# A nanobody against a Proteiniborus sporulation protein

The starting design was a 118-residue nanobody seated against helices and adjoining loops of the Stage 0 sporulation protein A homolog from Proteiniborus. All structures and binding outcomes described here came from prediction rather than experiment.

Target, possibly a single domain: MNPRVLCVDDQYGIRVLLKEILKSDYEVMTVETGEEAIENVWKFAPHVVILDMKLSKMKGTDVLKSIKEINCSIGTIILTGYQDSDLINEIKKSNPEKIIFKPFDIEQIKNSVKELVENSIENTQVS

Starting nanobody: QVQLVESGGGLVQAGGSLRLSCAASGSTSEIRQNGWYRQAPGKQRDFLAVILSSGITTYADSVKGRFTISRDNAKNTAYLQMNSLKVEDTAVYYCAARILNHPYVLYWGQGTQVTVSS

The two are predicted to dock like this:
Amino acid sequence: MNPRVLCVDDQYGIRVLLKEILKSDYEVMTVETGEEAIENVWKFAPHVVILDMKLSKMKGTDVLKSIKEINCSIGTIILTGYQDSDLINEIKKSNPEKIIFKPFDIEQIKNSVKELVENSIENTQVS
Amino acid sequence: QVQLVESGGGLVQAGGSLRLSCAASGSTSEIRQNGWYRQAPGKQRDFLAVILSSGITTYADSVKGRFTISRDNAKNTAYLQMNSLKVEDTAVYYCAARILNHPYVLYWGQGTQVTVSS
Repeated sequence: MNPRVLCVDDQYGIRVLLKEILKSDYEVMTVETGEEAIENVWKFAPHVVILDMKLSKMKGTDVLKSIKEINCSIGTIILTGYQDSDLINEIKKSNPEKIIFKPFDIEQIKNSVKELVENSIENTQVS
Repeated sequence: QVQLVESGGGLVQAGGSLRLSCAASGSTSEIRQNGWYRQAPGKQRDFLAVILSSGITTYADSVKGRFTISRDNAKNTAYLQMNSLKVEDTAVYYCAARILNHPYVLYWGQGTQVTVSS
């Protein structure tokens, strides 16, 4: 079975782009809210989550914290257009694996997902 | 092993309330999150709610405002308070859990029937 990737972004164009570039290698689900993200981390059990920090109802940092609480082996890639030092410091407190600033390179996304999928599978096979 | 047993189901009139319980036994210290699902005849099993160990909760849109998930850590029991029940809520209700060392596996109870009559 293909590894699972959850993409969380409230922008339709970004959700379509991420799905198109990843769907050949991964089972991809896209959602637009933090609440849907938490629900689907629980339900879909992704190996990697790509998480936009700009979400309409929940703080992106609270979503990141919840993802790690559900399963700390999930590889998290943060997408953000903001380089505010206070926001970046808050994000780092939840230990995301990658922070990628918008605008982003498609190959950077593909390479980061591949790396983090491999790490997530290795961490879950210890037992 | 973790075992989950649901209770509290039954027959109730539309507009009424029920409280479901999910008692966990076995290696319960490993439980990290609890969830509730339901399955009506001929339909897929549907997500209703999850509660994280931090106390954060999330609900499916169809039950938001009517159902409340909670957990009593001392009793290793999760609850689903169901208010303003509708005939459409008729289903078998399942408790689910994830545990620390198997985060990609859902552990299921046997289910409890809830029947809402008009």

Numbering runs sequentially along each chain, not by antibody convention. Target W42 lay among binder Q33, Y37, F47, V50, R98 and L106. Binder S53 and S54 in CDR2 hydrogen-bonded to target E69, while Y104 in CDR3 reached the target loops. Each variant was made from the template, the best nanobody up to that point.

## The surroundings of target W42

The first variant changed Q to A at position 33 and L to N at position 106. Both original residues rested on target W42, and Q33 also touched target I70 and hydrogen-bonded to the E69 backbone. Predicted affinity rose, and this became the template. Both replacements still met W42, now joined by binder A96, although binder Y104 lost its hydrogen bond to target N71. The indole may have settled more comfortably.

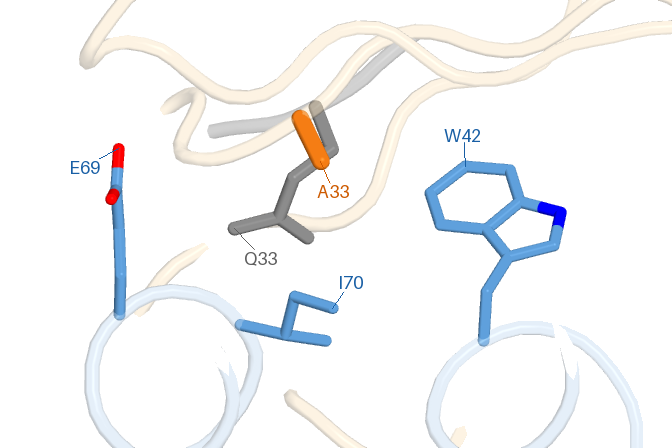
Q to A at position 33, with the old side chain gray, the new orange, and target W42, E69 and I70 blue. Dashes in these pictures mark polar contacts in a single prediction; a bond that most other predictions lack is treated as absent in the text.

Next came N to M at position 34, I to V at 56 and T to V at 58. N34 had grazed target W42, I56 had grazed I38 and S66, and T58 lay against E35. Predicted affinity rose sharply, and all three mutations entered the template. Only position 58 changed partners, to target I38 and E39. Valine plausibly suited the nonpolar I38 better than threonine did, but its contribution was not isolated.

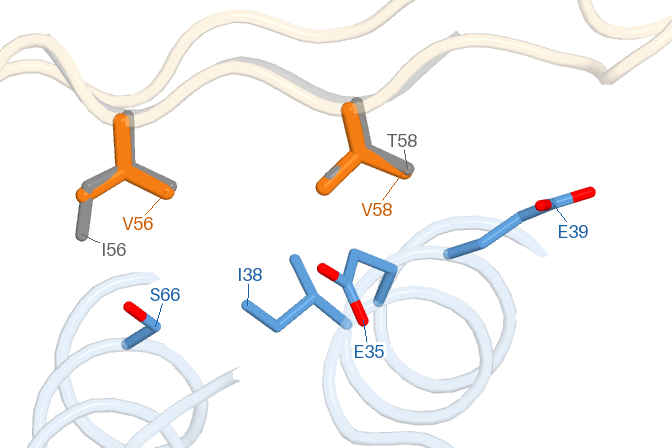
T to V at position 58 and I to V at 56, with target E35, I38, E39 and S66.

## CDR1 and CDR3

One variant combined E to R at position 30, T to A at 57 and L to A at 100. Only L100 had a consistent, if faint, partner, target C72. The calculation disfavored the variant. That contact vanished, and binder P103 and Y104 lost hydrogen bonds, suggesting a loosened CDR3.

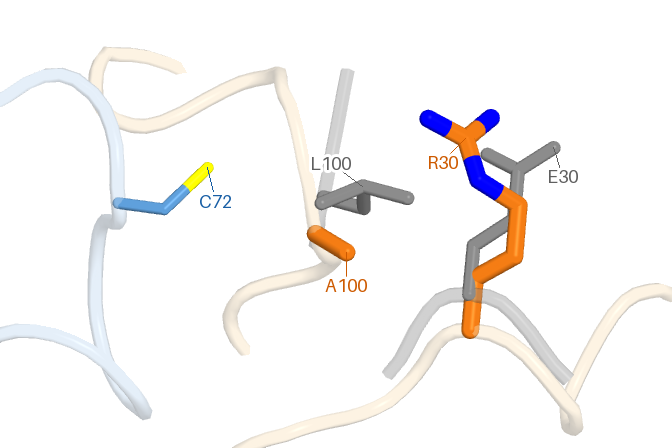
L to A at position 100 and E to R at 30, with target C72.

The same template received A to G at position 33, G to L at 35 and R to I at 98. All three sites bordered target W42, whose backbone accepted a hydrogen bond from R98. Predicted affinity fell steeply. No reliable pose emerged, though isoleucine could not have supplied that bond.

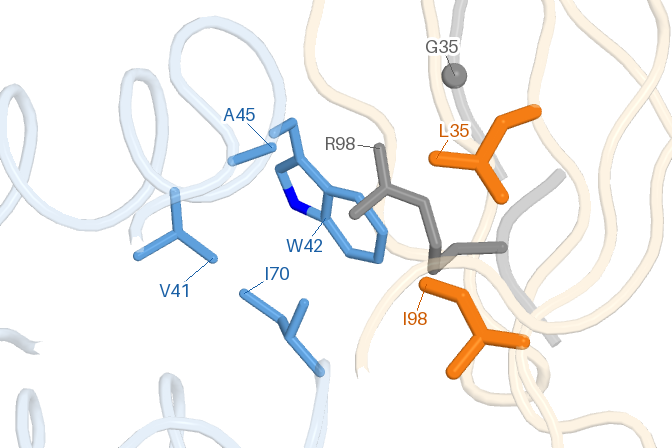
R to I at position 98 and G to L at 35, around target W42.

Another variant carried R to N at position 32, R to V at 98 and Y to S at 104. R32 had skimmed target E69 and I70, R98 held W42, and Y104 lay among A45, H47, N71, S73 and T124 while bonding to S120. The mutations were predicted to destabilize the complex severely. Its geometry was uncertain, perhaps because two large anchors had shrunk together.

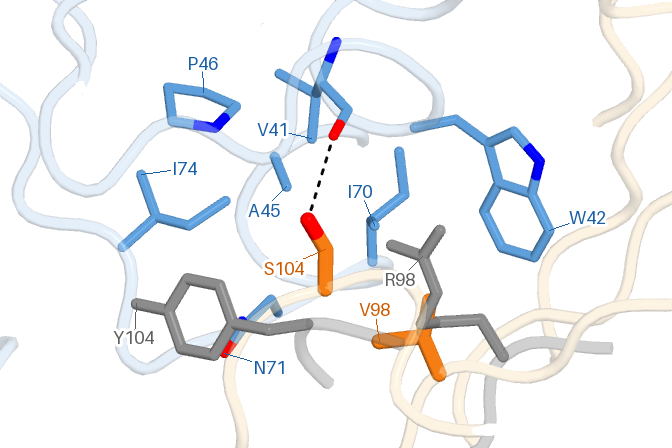
Y to S at position 104 and R to V at 98, with target W42, A45 and N71.

## CDR2 and the helix bearing target E69

R to D at position 32 accompanied L to S at 52 and Y to I at 59. L52 had covered target S66, E69 and I70, whereas R32 and Y59 made only glancing contacts. The set was expected to reduce affinity greatly. No dependable pose was found, but serine offered little nonpolar surface, and aspartate might have repelled target E69.

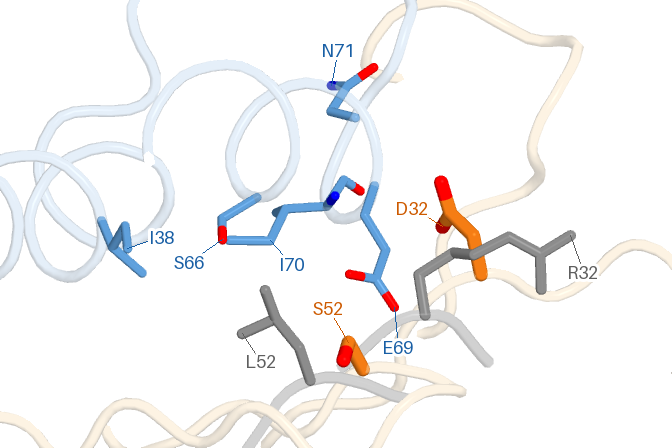
L to S at position 52 and R to D at 32, with target S66, E69 and I70.

L to F at position 52 and Y to F at 59 replaced that same leucine and a tyrosine that brushed target E39. The pair was strongly disfavored by the calculation. F52 met target I38 and I70, while binder S53 and S54 lost hydrogen bonds to E69. The larger ring may have displaced CDR2.

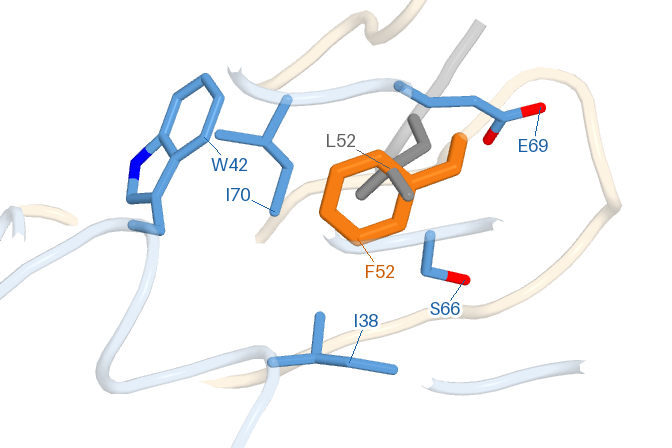
L to F at position 52, with target I38, S66, E69 and I70.

G to S at position 35 was paired with S to Y at 53. G35 had scarcely reached target W42, and S53 bonded to E69 through both backbone and side chain. Predicted affinity dropped sharply. Y53 kept only the backbone bond. S35 pressed on W42 while binder Y37 and A96 lost their packing there, which suggested crowding.

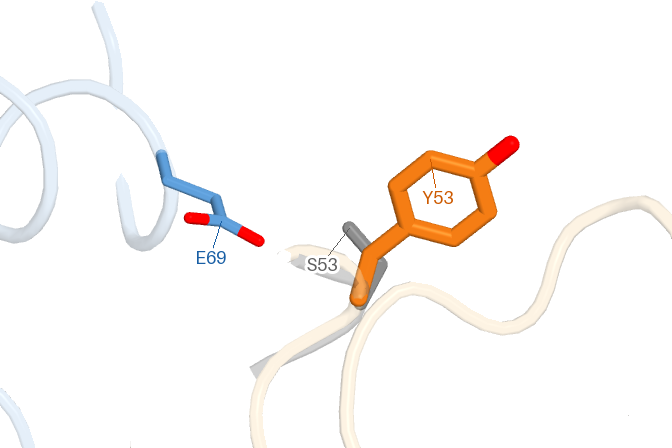
S to Y at position 53, with target E69.

## CDR3 and its neighbors at the center

The next mutations were V to I at position 58, R to Y at 98 and L to Y at 100. V58 had rested on target I38 and E39, R98 held W42, and L100 grazed C72. The calculation strongly disfavored them. The pose shifted, and binder A33 and Y37 left W42. Y98 lacked arginine's hydrogen bond, and a new salt bridge from binder K64 to target E39 apparently could not compensate.

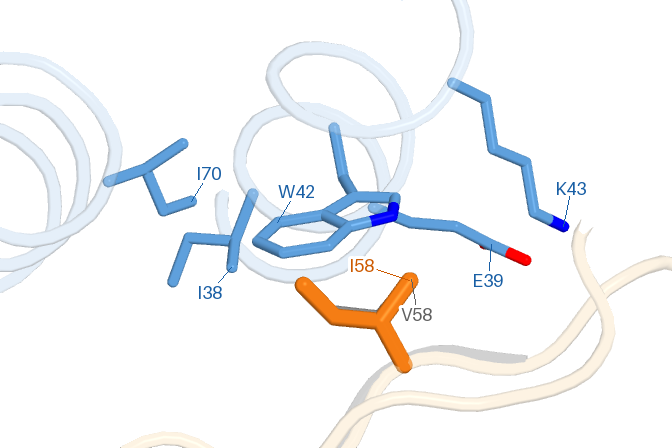
V to I at position 58, with target I38, E39 and W42 and the old binder laid onto the new pose.

A to E at position 97, L to M at 100 and Y to N at 104 altered light contacts with target W42 and C72, along with the tyrosine's broad footprint. A large loss of affinity was predicted. N104 found no steady partner, and in a shifted pose binder A33 and Y37 again left W42. Losing the aromatic anchor may have let the nanobody slide.

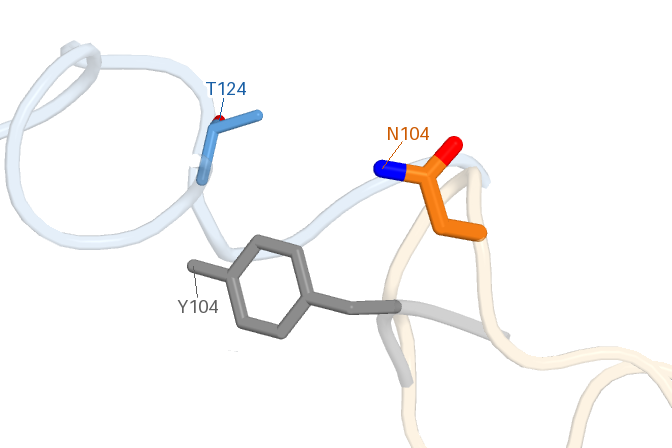
Y to N at position 104, with target T124 and the old binder laid onto the new pose.

G to S at position 35, L to I at 52 and R to L at 98 involved two neighbors of target W42 and the leucine on the E69 helix. They were predicted to destabilize the complex greatly. Without a trustworthy pose, contacts could not explain the loss.

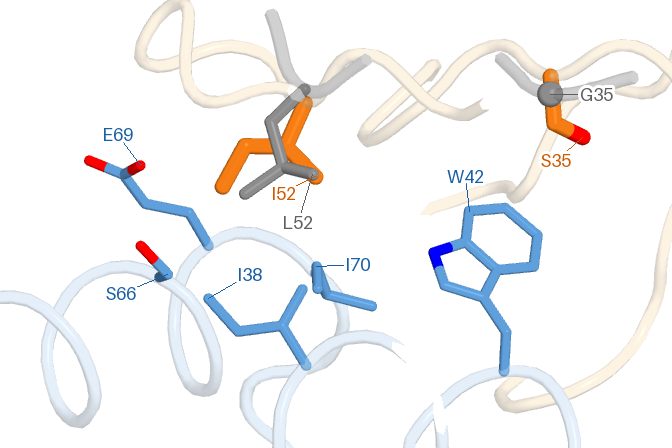
L to I at position 52 and G to S at 35, with target W42, E69 and I70.

## The rim and the loop around target N71

T to A at position 57 and N to D at 101 replaced residues with no lasting target contact. Predicted affinity was essentially unchanged, and the template was retained. D101 merely brushed target S127, consistent with a peripheral role.

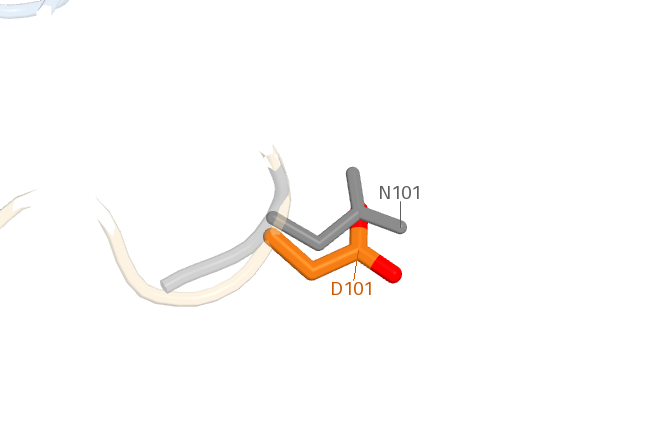
N to D at position 101, with no target residue near enough to draw.

R to Y at position 32 and Y to W at 104 changed the arginine skimming target E69 and I70 and the tyrosine bonded to S120. The pair was expected to reduce affinity substantially. The pose was unresolved, but tryptophan lacked the hydroxyl and may have been too bulky.

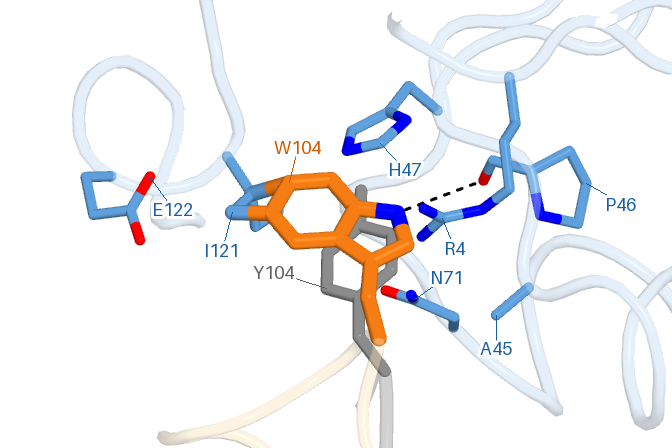
Y to W at position 104, with target A45, H47 and N71.

A to L at position 97 came with P to N at 103 and Y to F at 104. A97 had grazed target W42, P103 lay on N71 and bonded to it through the backbone, and Y104 bridged the target loops and S120. Predicted affinity fell far below the template's. F104 made no steady contact and N103 left N71, which binder L100 now met. Both the hydroxyl and proline's rigidity may have helped seat the loop.

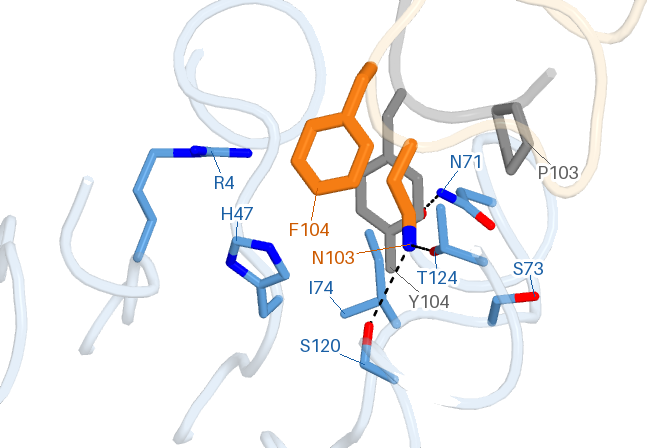
Y to F at position 104 and P to N at 103, with target H47, N71, S120 and T124.

## Binder position 52 and the wider interface

G to Y at position 35, L to N at 52 and P to H at 103 affected residues facing target W42, the E69 helix and N71, respectively. The calculation heavily disfavored the combination. It gave no credible pose, though tyrosine might have crowded W42.

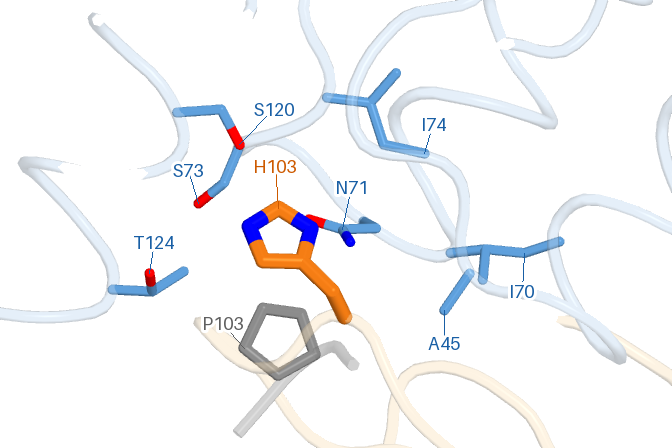
P to H at position 103, with target N71, S73 and T124 and the variant laid onto the template's pose.

L to V at position 52, S to D at 53 and A to Q at 97 replaced two partners of target E69 and a marginal neighbor of W42. Predicted affinity declined steeply. V52 no longer reached target S66, and D53 put a negative charge beside E69, probably exchanging hydrogen bonds for repulsion.

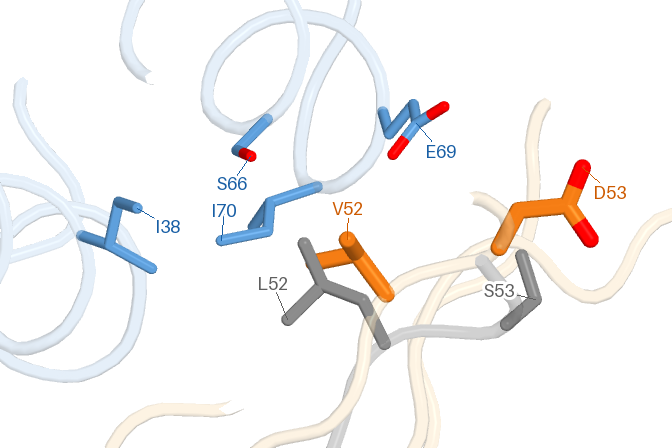
L to V at position 52 and S to D at 53, with target S66, E69 and I70.

L to H at position 52 was combined with S to K at 54 and R to I at 98. L52 and S54 had engaged target E69, and R98 had held W42. The mutations were predicted to destabilize the complex severely. No pose was dependable, but placing a lysine at a site facing the glutamate evidently did not rescue the set.

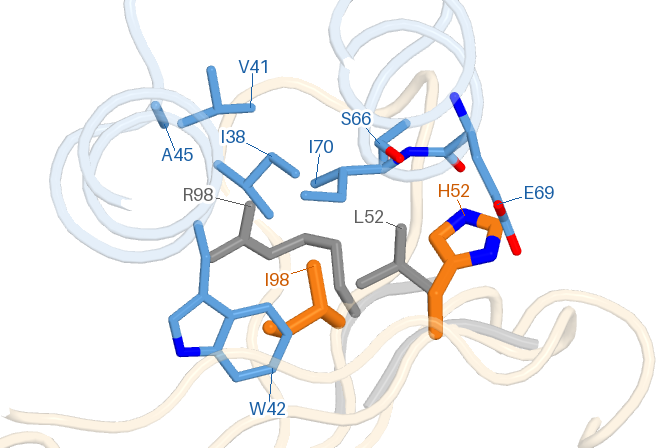
L to H at position 52 and R to I at 98, with target W42, E69 and I70 and the variant laid onto the template's pose.

## The interface as a whole

The best design overall was the second variant, whose predicted affinity far exceeded that of the start. Its mutations had introduced A33, M34, V56, V58 and N106.

Final nanobody: QVQLVESGGGLVQAGGSLRLSCAASGSTSEIRAMGWYRQAPGKQRDFLAVILSSGVTVYADSVKGRFTISRDNAKNTAYLQMNSLKVEDTAVYYCAARILNHPYVNYWGQGTQVTVSS

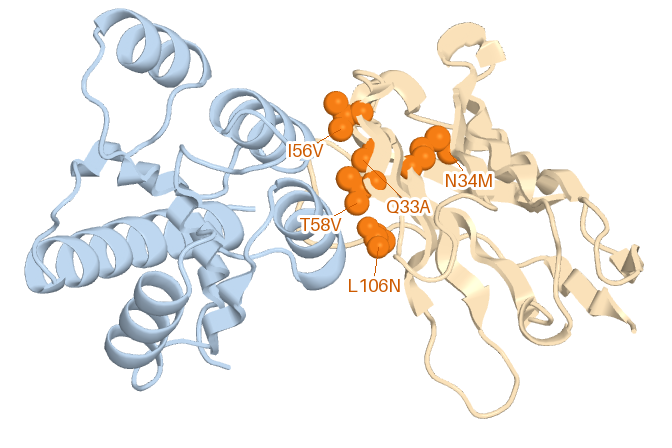
The final complex, with the target pale blue, the binder pale orange and the mutated side chains as orange spheres.

The predictions favored enclosing target W42 with the binder's aromatic Y37 and F47, compact A33, V50 and A96, and N106, with R98 bonding to the tryptophan's backbone. In CDR2, they favored leucine at 52 against the helix, serines at 53 and 54 for target E69, and valine at 58 beside target I38. In CDR3, they favored proline at 103 on target N71 and tyrosine at 104 reaching target S120.

The calculation disfavored every variant that enlarged binder G35 or replaced L52, S53, R98 or Y104, even conservatively. Because those mutations always came with others, their individual costs remained uncertain. The likely things to avoid were crowding target W42, placing an acid beside target E69, and removing the hydrogen bonds that held CDR2 and CDR3 against the target.